Minibinder designs against an actinomycete sugar phosphate isomerase

The target is a sugar phosphate isomerase from Actinomycetes, possibly a single domain of it.

Target sequence: MTGKGALGNGWSADEAARAKLLAGVSAAEIAELYRYGDTHEKLAILKALELEDIEQAVGSHGTALIEDAIRTNDQRLLAAALGPYATKHLSRTAFRQAVLKCVFAGVPLAAVDGLPERADDELRRMMADFAAERRAAGRSVPVDLQPYLEG

Starting binder sequence: MIRVIVEFEDKDGNILRIEVDENSVPLKPGLSKEERKRKIILAMVKQISYYRPSSDTLVSVEIEED

The two are predicted to dock like this:
């Protein structure tokens, strides 16, 4: 258990410890812990989803955890939900909607894993519609949206 | 007896050891060994949430069984 490797970079020590422990429990128990957990427990679970052991432990339930996190207004949970696990497992429709929620909520788009590769024509059109609505209302358009508005 | 141990090291080299065992966790009678282990693991996951080691390093996570 070093602070380097899969669990060291960008993780607090408590998050790394929880990730190692979670590989030993069932998917239903992880989901229950998430549902009733505080924000730190939820973040630890969401960050851990990129680890193969945790991905396997949650099985088919992992997308429900991501979708629950996306439904919140907490920027940290939204950003943590849109890591490599979401890139691999979230449907295109759900991904597009989650990205737009990031734009609305002020989550930096750099936090969304794989966005340059996954911003298809439909997502870009949805972003353009959002920008047009903001301009029509006299509001600014987030600067990190600009690369996606021109293709 | 099932026991879960987590150790953190602070920037000064001091070790914080957190331990949860079957005596600290309310367990129903009749649970299998694996079910008991999972409940004790979950109790440790929750107990770590009260610990905020911004500069600490994870030293070890161990699960001990009799």
């Amino acid at each position: 258990m070093t602070g380097k490797g899969a669990l060291g970079n960008g993780w607090s020590a408590d998050e790394a410890a929880r990730a190692k422990l979670l590989a030993g429990v069932s998917a239903a128990e992880i989901a229950e812990l998430y549902r009733y957990g505080d924000t730190h427990e939820k973040l630890a679970i969401l960050k851990a989803l990129e680890l193969e052991d945790i991905e396997q432990a949650v099985g088919s339930h992992g997308t429900a955890l991501i979708e629950d996190a996306i439904r919140t207004n907490d920027q940290r949970l939204l950003a943590a939900a849109l890591g490599p696990y979401a890139t691999k497992h979230l449907s295109r429709t759900a991904f597009r909607q989650a990205v737009l929620k990031c734009v609305f909520a002020g989550v930096p788009l750099a936090a969304v894993d794989g966005l340059p590769e996954r911003a298809d024509d439909e997502l870009r059109r949805m972003m353009a519609d959002f920008a047009a609505e903001r301009r029509a209302a006299g509001r600014s358009v987030p600067v990190d949206l600009q690369p996606y508005l021109e293709g | 007896m099932i026991r879960v141990i987590v150790e953190f090291e602070d920037k000064d080299g001091n070790i914080l050891r957190i331990e949860v065992d079957e005596n600290s966790v309310p367990l129903k009678p009749g649970l299998s060994k694996e079910e008991r282990k999972r409940k004790i693991i979950l109790a440790m996951v929750k107990q770590i949430s009260y610990y905020r080691p911004s500069s600490d390093t994870l030293v070890s996570v161990e699960i001990e069984e009799d």

All structures here are computed, so read every effect on binding as a prediction and not a measurement.

The first design makes the edit K46→R in the binder's helix, where the lysine rests against the target's L33. Set against its parent, the starting binder, this variant is predicted to bind about equally well. The arginine lies against the same leucine. Both side chains have a long aliphatic stem and a positive tip, which probably makes them interchangeable here. The parent is unchanged.

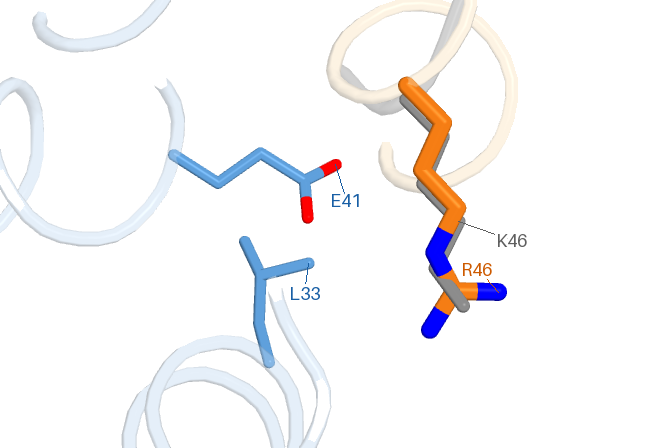
K46→R beside target L33 and E41, with the old side chain in gray, the new one in orange and target residues in blue. In every panel, a dashed line is a polar contact in that particular model; the text follows the consensus of the predictions, so the two can differ.

The next edit is R38→D, earlier in the same helix. The arginine touches target V25 and forms a salt bridge with target E29. Predicted binding is preserved. The aspartate still touches both residues and adds hydrogen bonds to target S26, including its backbone, while binder K39 takes over the salt bridge to E29. These gains may explain why the charge reversal is tolerated. The edit is not kept.

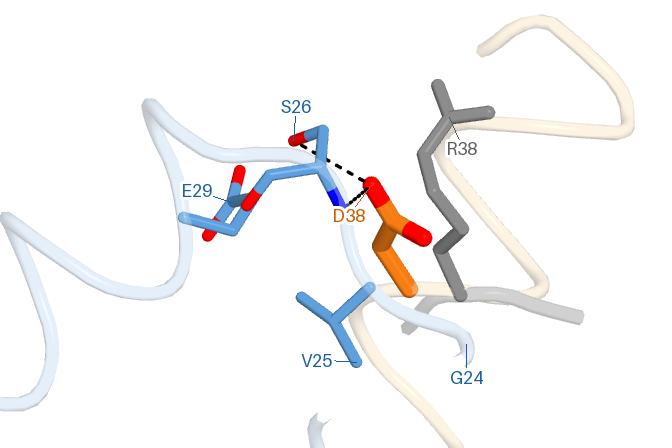
R38→D with target G24, V25, S26 and E29.

L42→F/M44→R changes two hydrophobic residues in the binder's helix. L42 sits against target V25, E29 and L33, and M44 against target L21. Computed affinity falls far below the parent's. The modeling finds no reliable bound arrangement, so there are no new contacts to interpret. A charge next to L21 could be costly, as could a ring in place of the leucine, and this design cannot separate the two. Both edits are dropped.

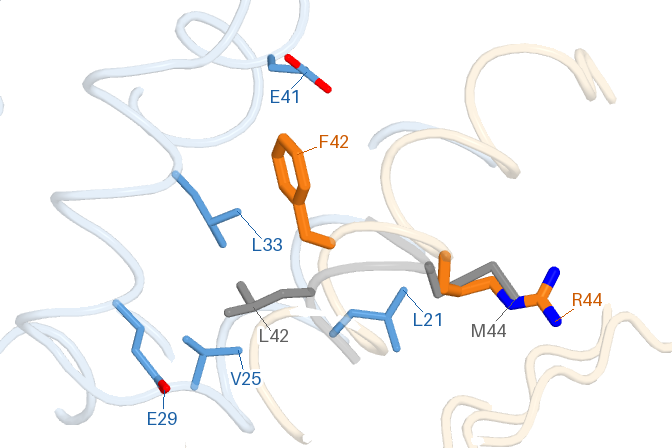
L42→F/M44→R with target L21, V25, E29, L33 and E41.

R38→Q puts a neutral amide in place of the binder arginine that meets target V25 and E29. Following this edit, the target is expected to be bound about as well as by the parent. The glutamine lies against target S26 and hydrogen bonds to it, backbone included, and binder K39 again pairs with E29. Positive, negative and neutral polar side chains all fare alike at position 38, which suggests that its own salt bridge is replaceable. The parent keeps its arginine.

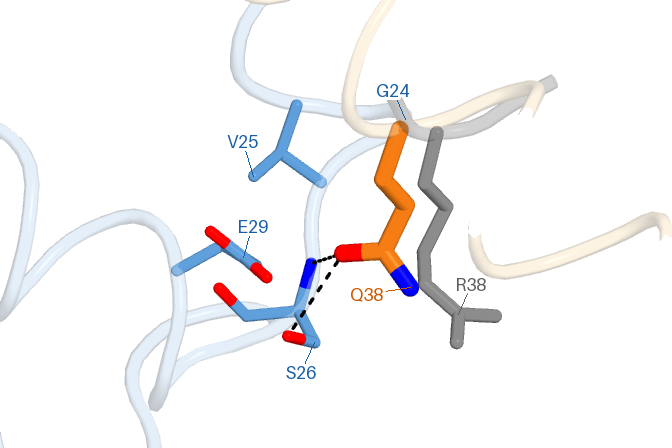
R38→Q with target G24, V25, S26 and E29.

L42→F now appears by itself, replacing the binder leucine that touches target V25, E29 and L33. In predicted binding, the advantage goes to the variant. The phenylalanine keeps E29 and L33, leaves V25 and reaches target E32. Elsewhere, binder R52 gains a salt bridge to target D38. The ring probably covers L33 and the aliphatic stems of the glutamates better than leucine does. The result also points to M44→R as the damaging edit in the earlier pair, at least alongside F42. This design becomes the parent.

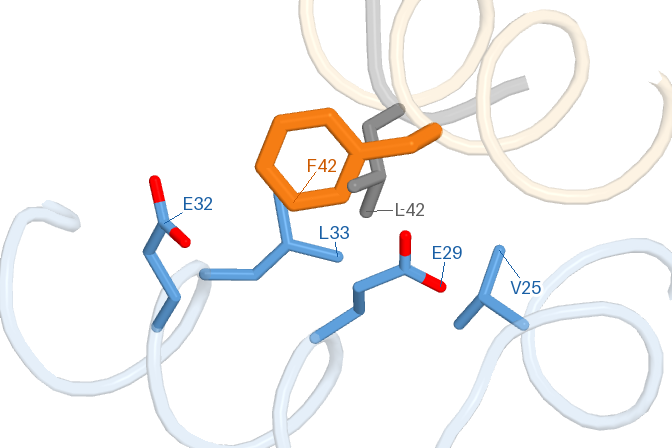
L42→F with target V25, E29, E32 and L33.

F42→G removes the binder side chain that covers target E29, E32 and L33. Judging by the models, this variant may well bind far less tightly than the parent. The glycine only grazes L33, and the binder loses both the hydrogen bond from its S49 to target R18 and the salt bridge from its R52 to target D38. Glycine leaves the patch uncovered and is also poor at supporting a helix, so packing and helix stability may both suffer. F42 stays.

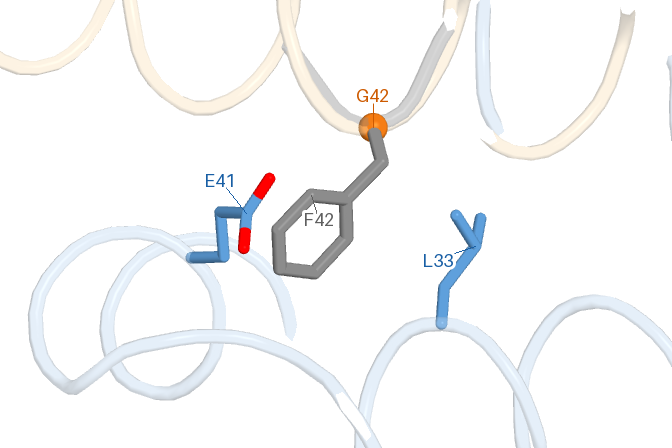
F42→G with target L33 and E41, the old binder laid onto the new pose.

K46→R is tried again, this time on the parent carrying F42, where the lysine still leans on target L33. The variant is modeled as an equivalent binder. Arginine keeps that contact, and no other change in contacts appears. As before, the shared aliphatic stem seems to be enough, and the lysine is retained.

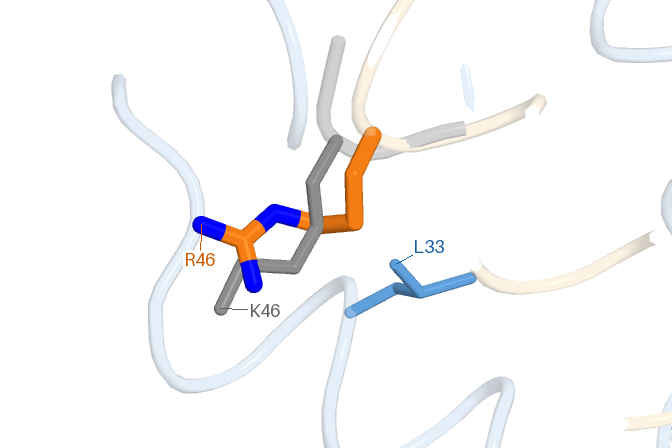
K46→R with target L33.

F42→W enlarges the binder's ring over target E29, E32 and L33. Predicted binding is greatly diminished. The tryptophan keeps L33 but leaves the two glutamates for target G37 and E41. The binder shifts as well: its I41 loses target L21, and its R38 moves from target V25 and S26 to a salt bridge with E32. The indole is probably too bulky for the space that phenylalanine occupies, and the new contacts do not appear to make up for the displaced ones. The edit is discarded.

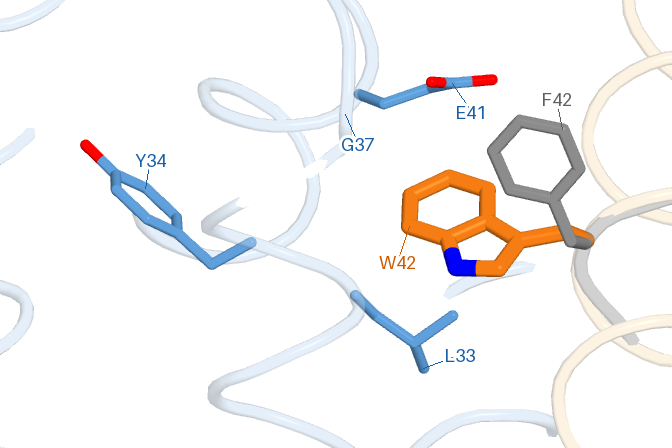
F42→W with target L33, Y34, G37 and E41, the old binder laid onto the new pose.

I41→V shortens a residue in the binder's helix that fits against target L21, G24 and V25. For this variant, computed affinity falls relative to the parent. The valine still touches L21 and V25 but no longer reaches G24. A glycine has no side chain and leaves a hollow in the target's surface, which isoleucine's extra carbon probably helps to fill. The parent keeps I41.

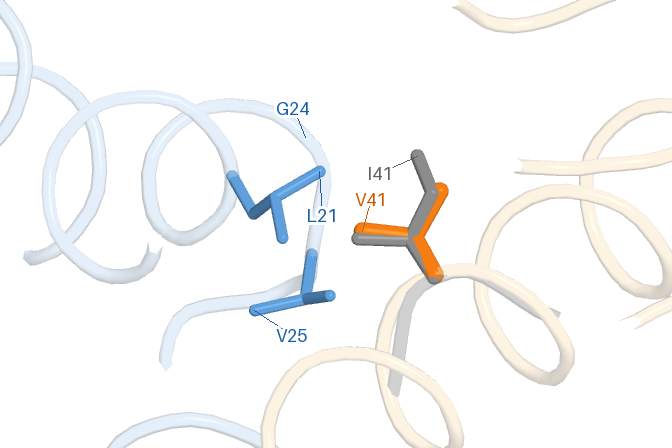
I41→V with target L21, G24 and V25.

K39→L/F42→I alters two positions in the binder's helix. K39 forms a salt bridge with target E29, and F42 contacts target E29, E32 and L33. After these edits, the target is predicted to be bound worse than by the parent. The leucine finds no lasting partner on the target, and the isoleucine keeps E29 and L33 but misses E32. The lost charge pair, the smaller side chain or both could be responsible. Neither edit is carried forward.

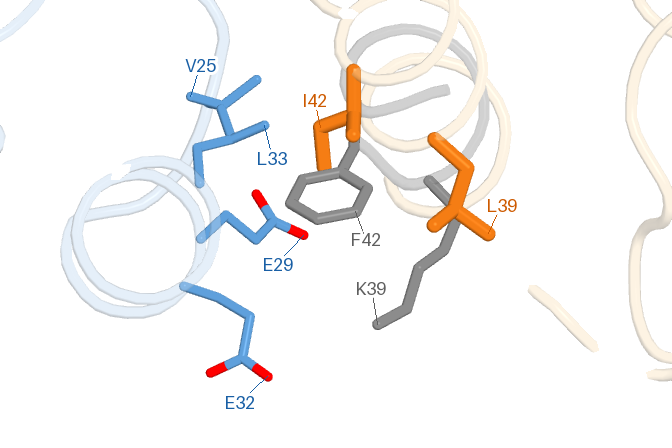
K39→L/F42→I with target V25, E29, E32 and L33.

V61→S lies in the binder's third strand, where the valine nestles against A17, K20 and L21 of a target helix. The predicted comparison favors the parent by a wide margin. The serine loses A17 and L21 and only brushes K20. A small polar group is a poor match for this nonpolar surface, and serine also favors a strand less than valine does, so the edit likely weakens both the contact and its support. V61 stays.

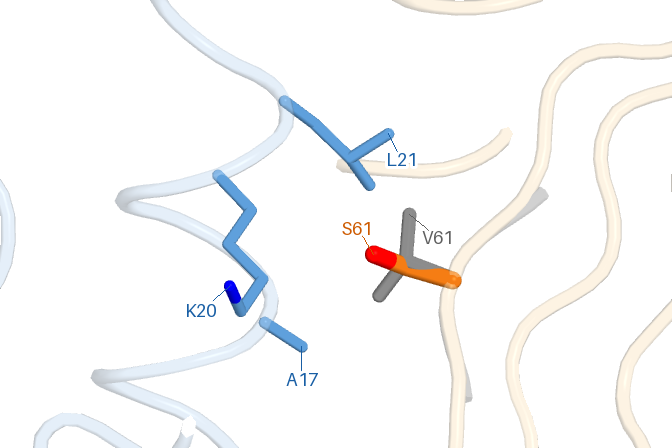
V61→S with target A17, K20 and L21.

P53→V/D56→R changes the binder's loop between the helix and the third strand. P53 touches target D14, while D56 makes only glancing contact with target A13. Going by the prediction, this variant may well bind more tightly than the parent. The new side chains have much the same contacts as the old ones, so these do not explain the gain. Elsewhere, binder K46 gains a salt bridge to target E41 and the backbone of binder V45 gains a hydrogen bond to target R18, while binder R52 loses its bridge to target D38. The altered loop may let the helix settle differently, and the added positive charge may suit this acidic area, but neither edit can be credited alone. Both pass into the new parent.

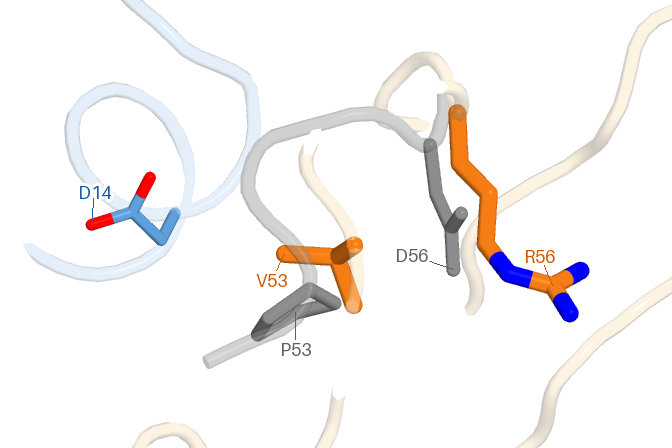
P53→V/D56→R with target D14.

F42→M/L58→M places methionine in both the binder's helix and its third strand. F42 lies over target E29, E32 and L33, and L58 over target A16, A17 and K20. The variant is predicted to be about as strong a binder as the parent. M42 keeps all of the ring's partners. M58 moves to K4 and G5 near the target's N terminus, and binder T57 and V59 form backbone hydrogen bonds with target L7 and G5, respectively. Methionine seems able to stand in for the ring, although the new strand pairing could be masking a loss. The parent is unchanged.

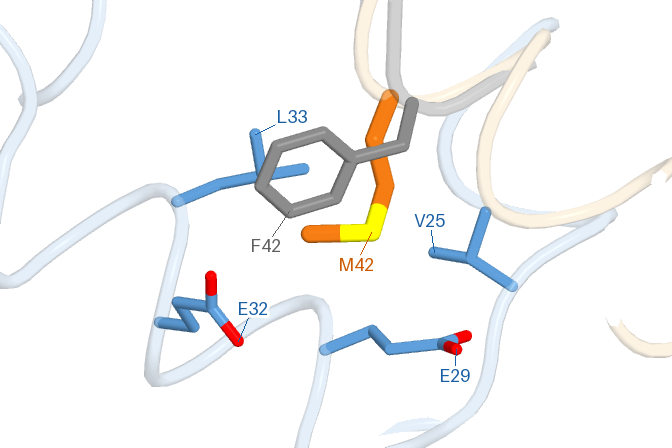
F42→M, one edit of the pair, with target V25, E29, E32 and L33.

M44→L swaps one hydrophobic residue for another where the binder's helix meets target L21. Modeled binding is diminished. The leucine hardly reaches L21, and the binder also loses the salt bridge from its K46 to target E41 and the contact of its I48 with target D14. Given the earlier arginine result, this position appears to need both a nonpolar side chain and methionine's unbranched reach. M44 is kept.

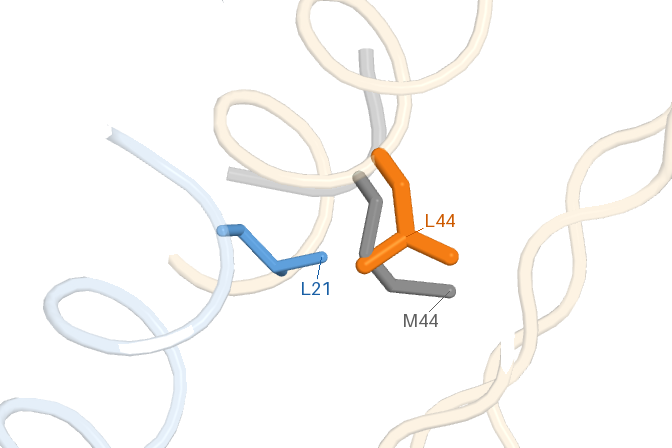
M44→L with target L21.

F42→I/T57→I replaces the binder's ring over target E29, E32 and L33, along with a third-strand threonine that just skims target A13. Predicted affinity stays level with the parent's. I42 contacts target V25, E29 and L33, I57 remains at the fringe near A13, and binder S49 gains a hydrogen bond to target D38. Isoleucine is thus tolerated at position 42 in this setting. That casts some suspicion on K39→L in the earlier pair, though both the parent and the accompanying edit differ. Neither edit is kept.

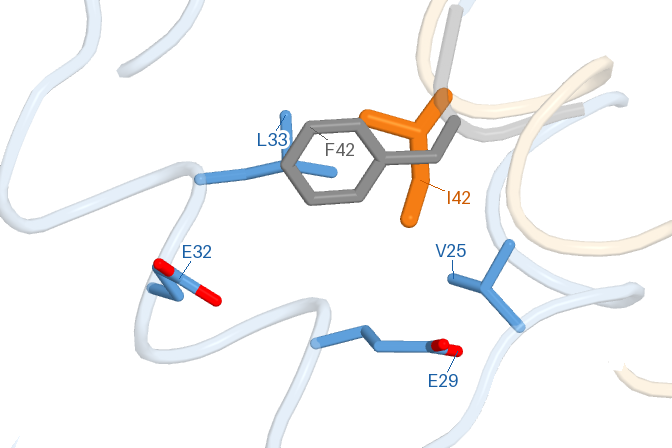
F42→I, one edit of the pair, with target V25, E29, E32 and L33.

V45→Y puts a large aromatic residue in the middle of the binder's helix. The valine touches target R18, L21 and L33, and its backbone hydrogen bonds to R18. Following this edit, the target is expected to be bound better than by the parent. The tyrosine keeps all of those contacts, extends to target L22, E41 and I45, and hydrogen bonds to the backbone of E41. It appears to fill a pocket between target helices that valine only caps, with the ring among nonpolar side chains and the hydroxyl finding a polar partner. The edit is kept.

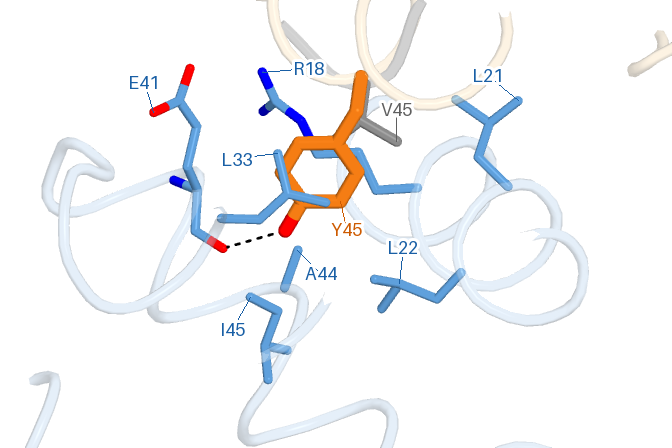
V45→Y with target R18, L21, L22, L33, E41, A44 and I45.

The best design overall carries L42→F/V45→Y/P53→V/D56→R. It is predicted to bind far better than the starting binder, and its interface is modeled with confidence.

Final binder sequence: MIRVIVEFEDKDGNILRIEVDENSVPLKPGLSKEERKRKIIFAMYKQISYYRVSSRTLVSVEIEED

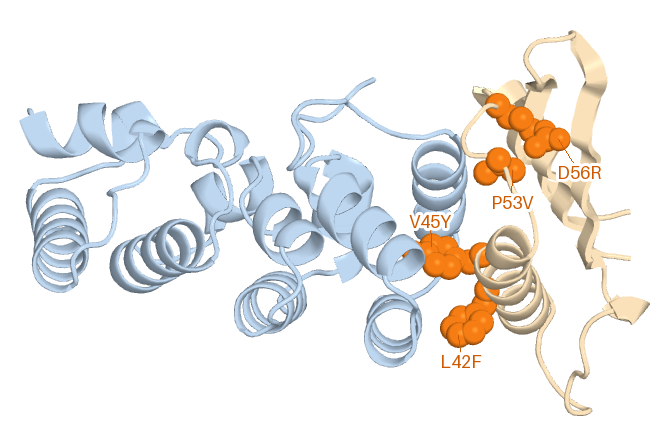
The whole final complex, with the target in pale blue, the binder in pale orange and side chains that differ from the start as orange spheres.

For this target, the predictions favor a binder helix that covers the nonpolar surface around target L21, V25 and L33, with a strand alongside target A17 and K20. At binder position 45 they favor tyrosine, which reaches toward target L22 and I45 and bonds to the target backbone. Position 42 calls for a medium to large hydrophobic side chain: phenylalanine improves on leucine, and methionine and isoleucine hold level in combination with other edits. Binder I41, M44 and V61 surround target L21 and do better than the replacements tried. Binder F8, I48 and L58 also contact that target helix, though none is tested alone.

Around this core, the models accept varied polar residues at binder position 38 and either lysine or arginine at 46, and they favor V53 and R56 as a pair. Lysine at 39, near target E29, is probably worth keeping. The changes to avoid, on these predictions, are glycine or tryptophan at 42, a shorter side chain at 41, leucine and probably arginine at 44, and a small polar residue at 61.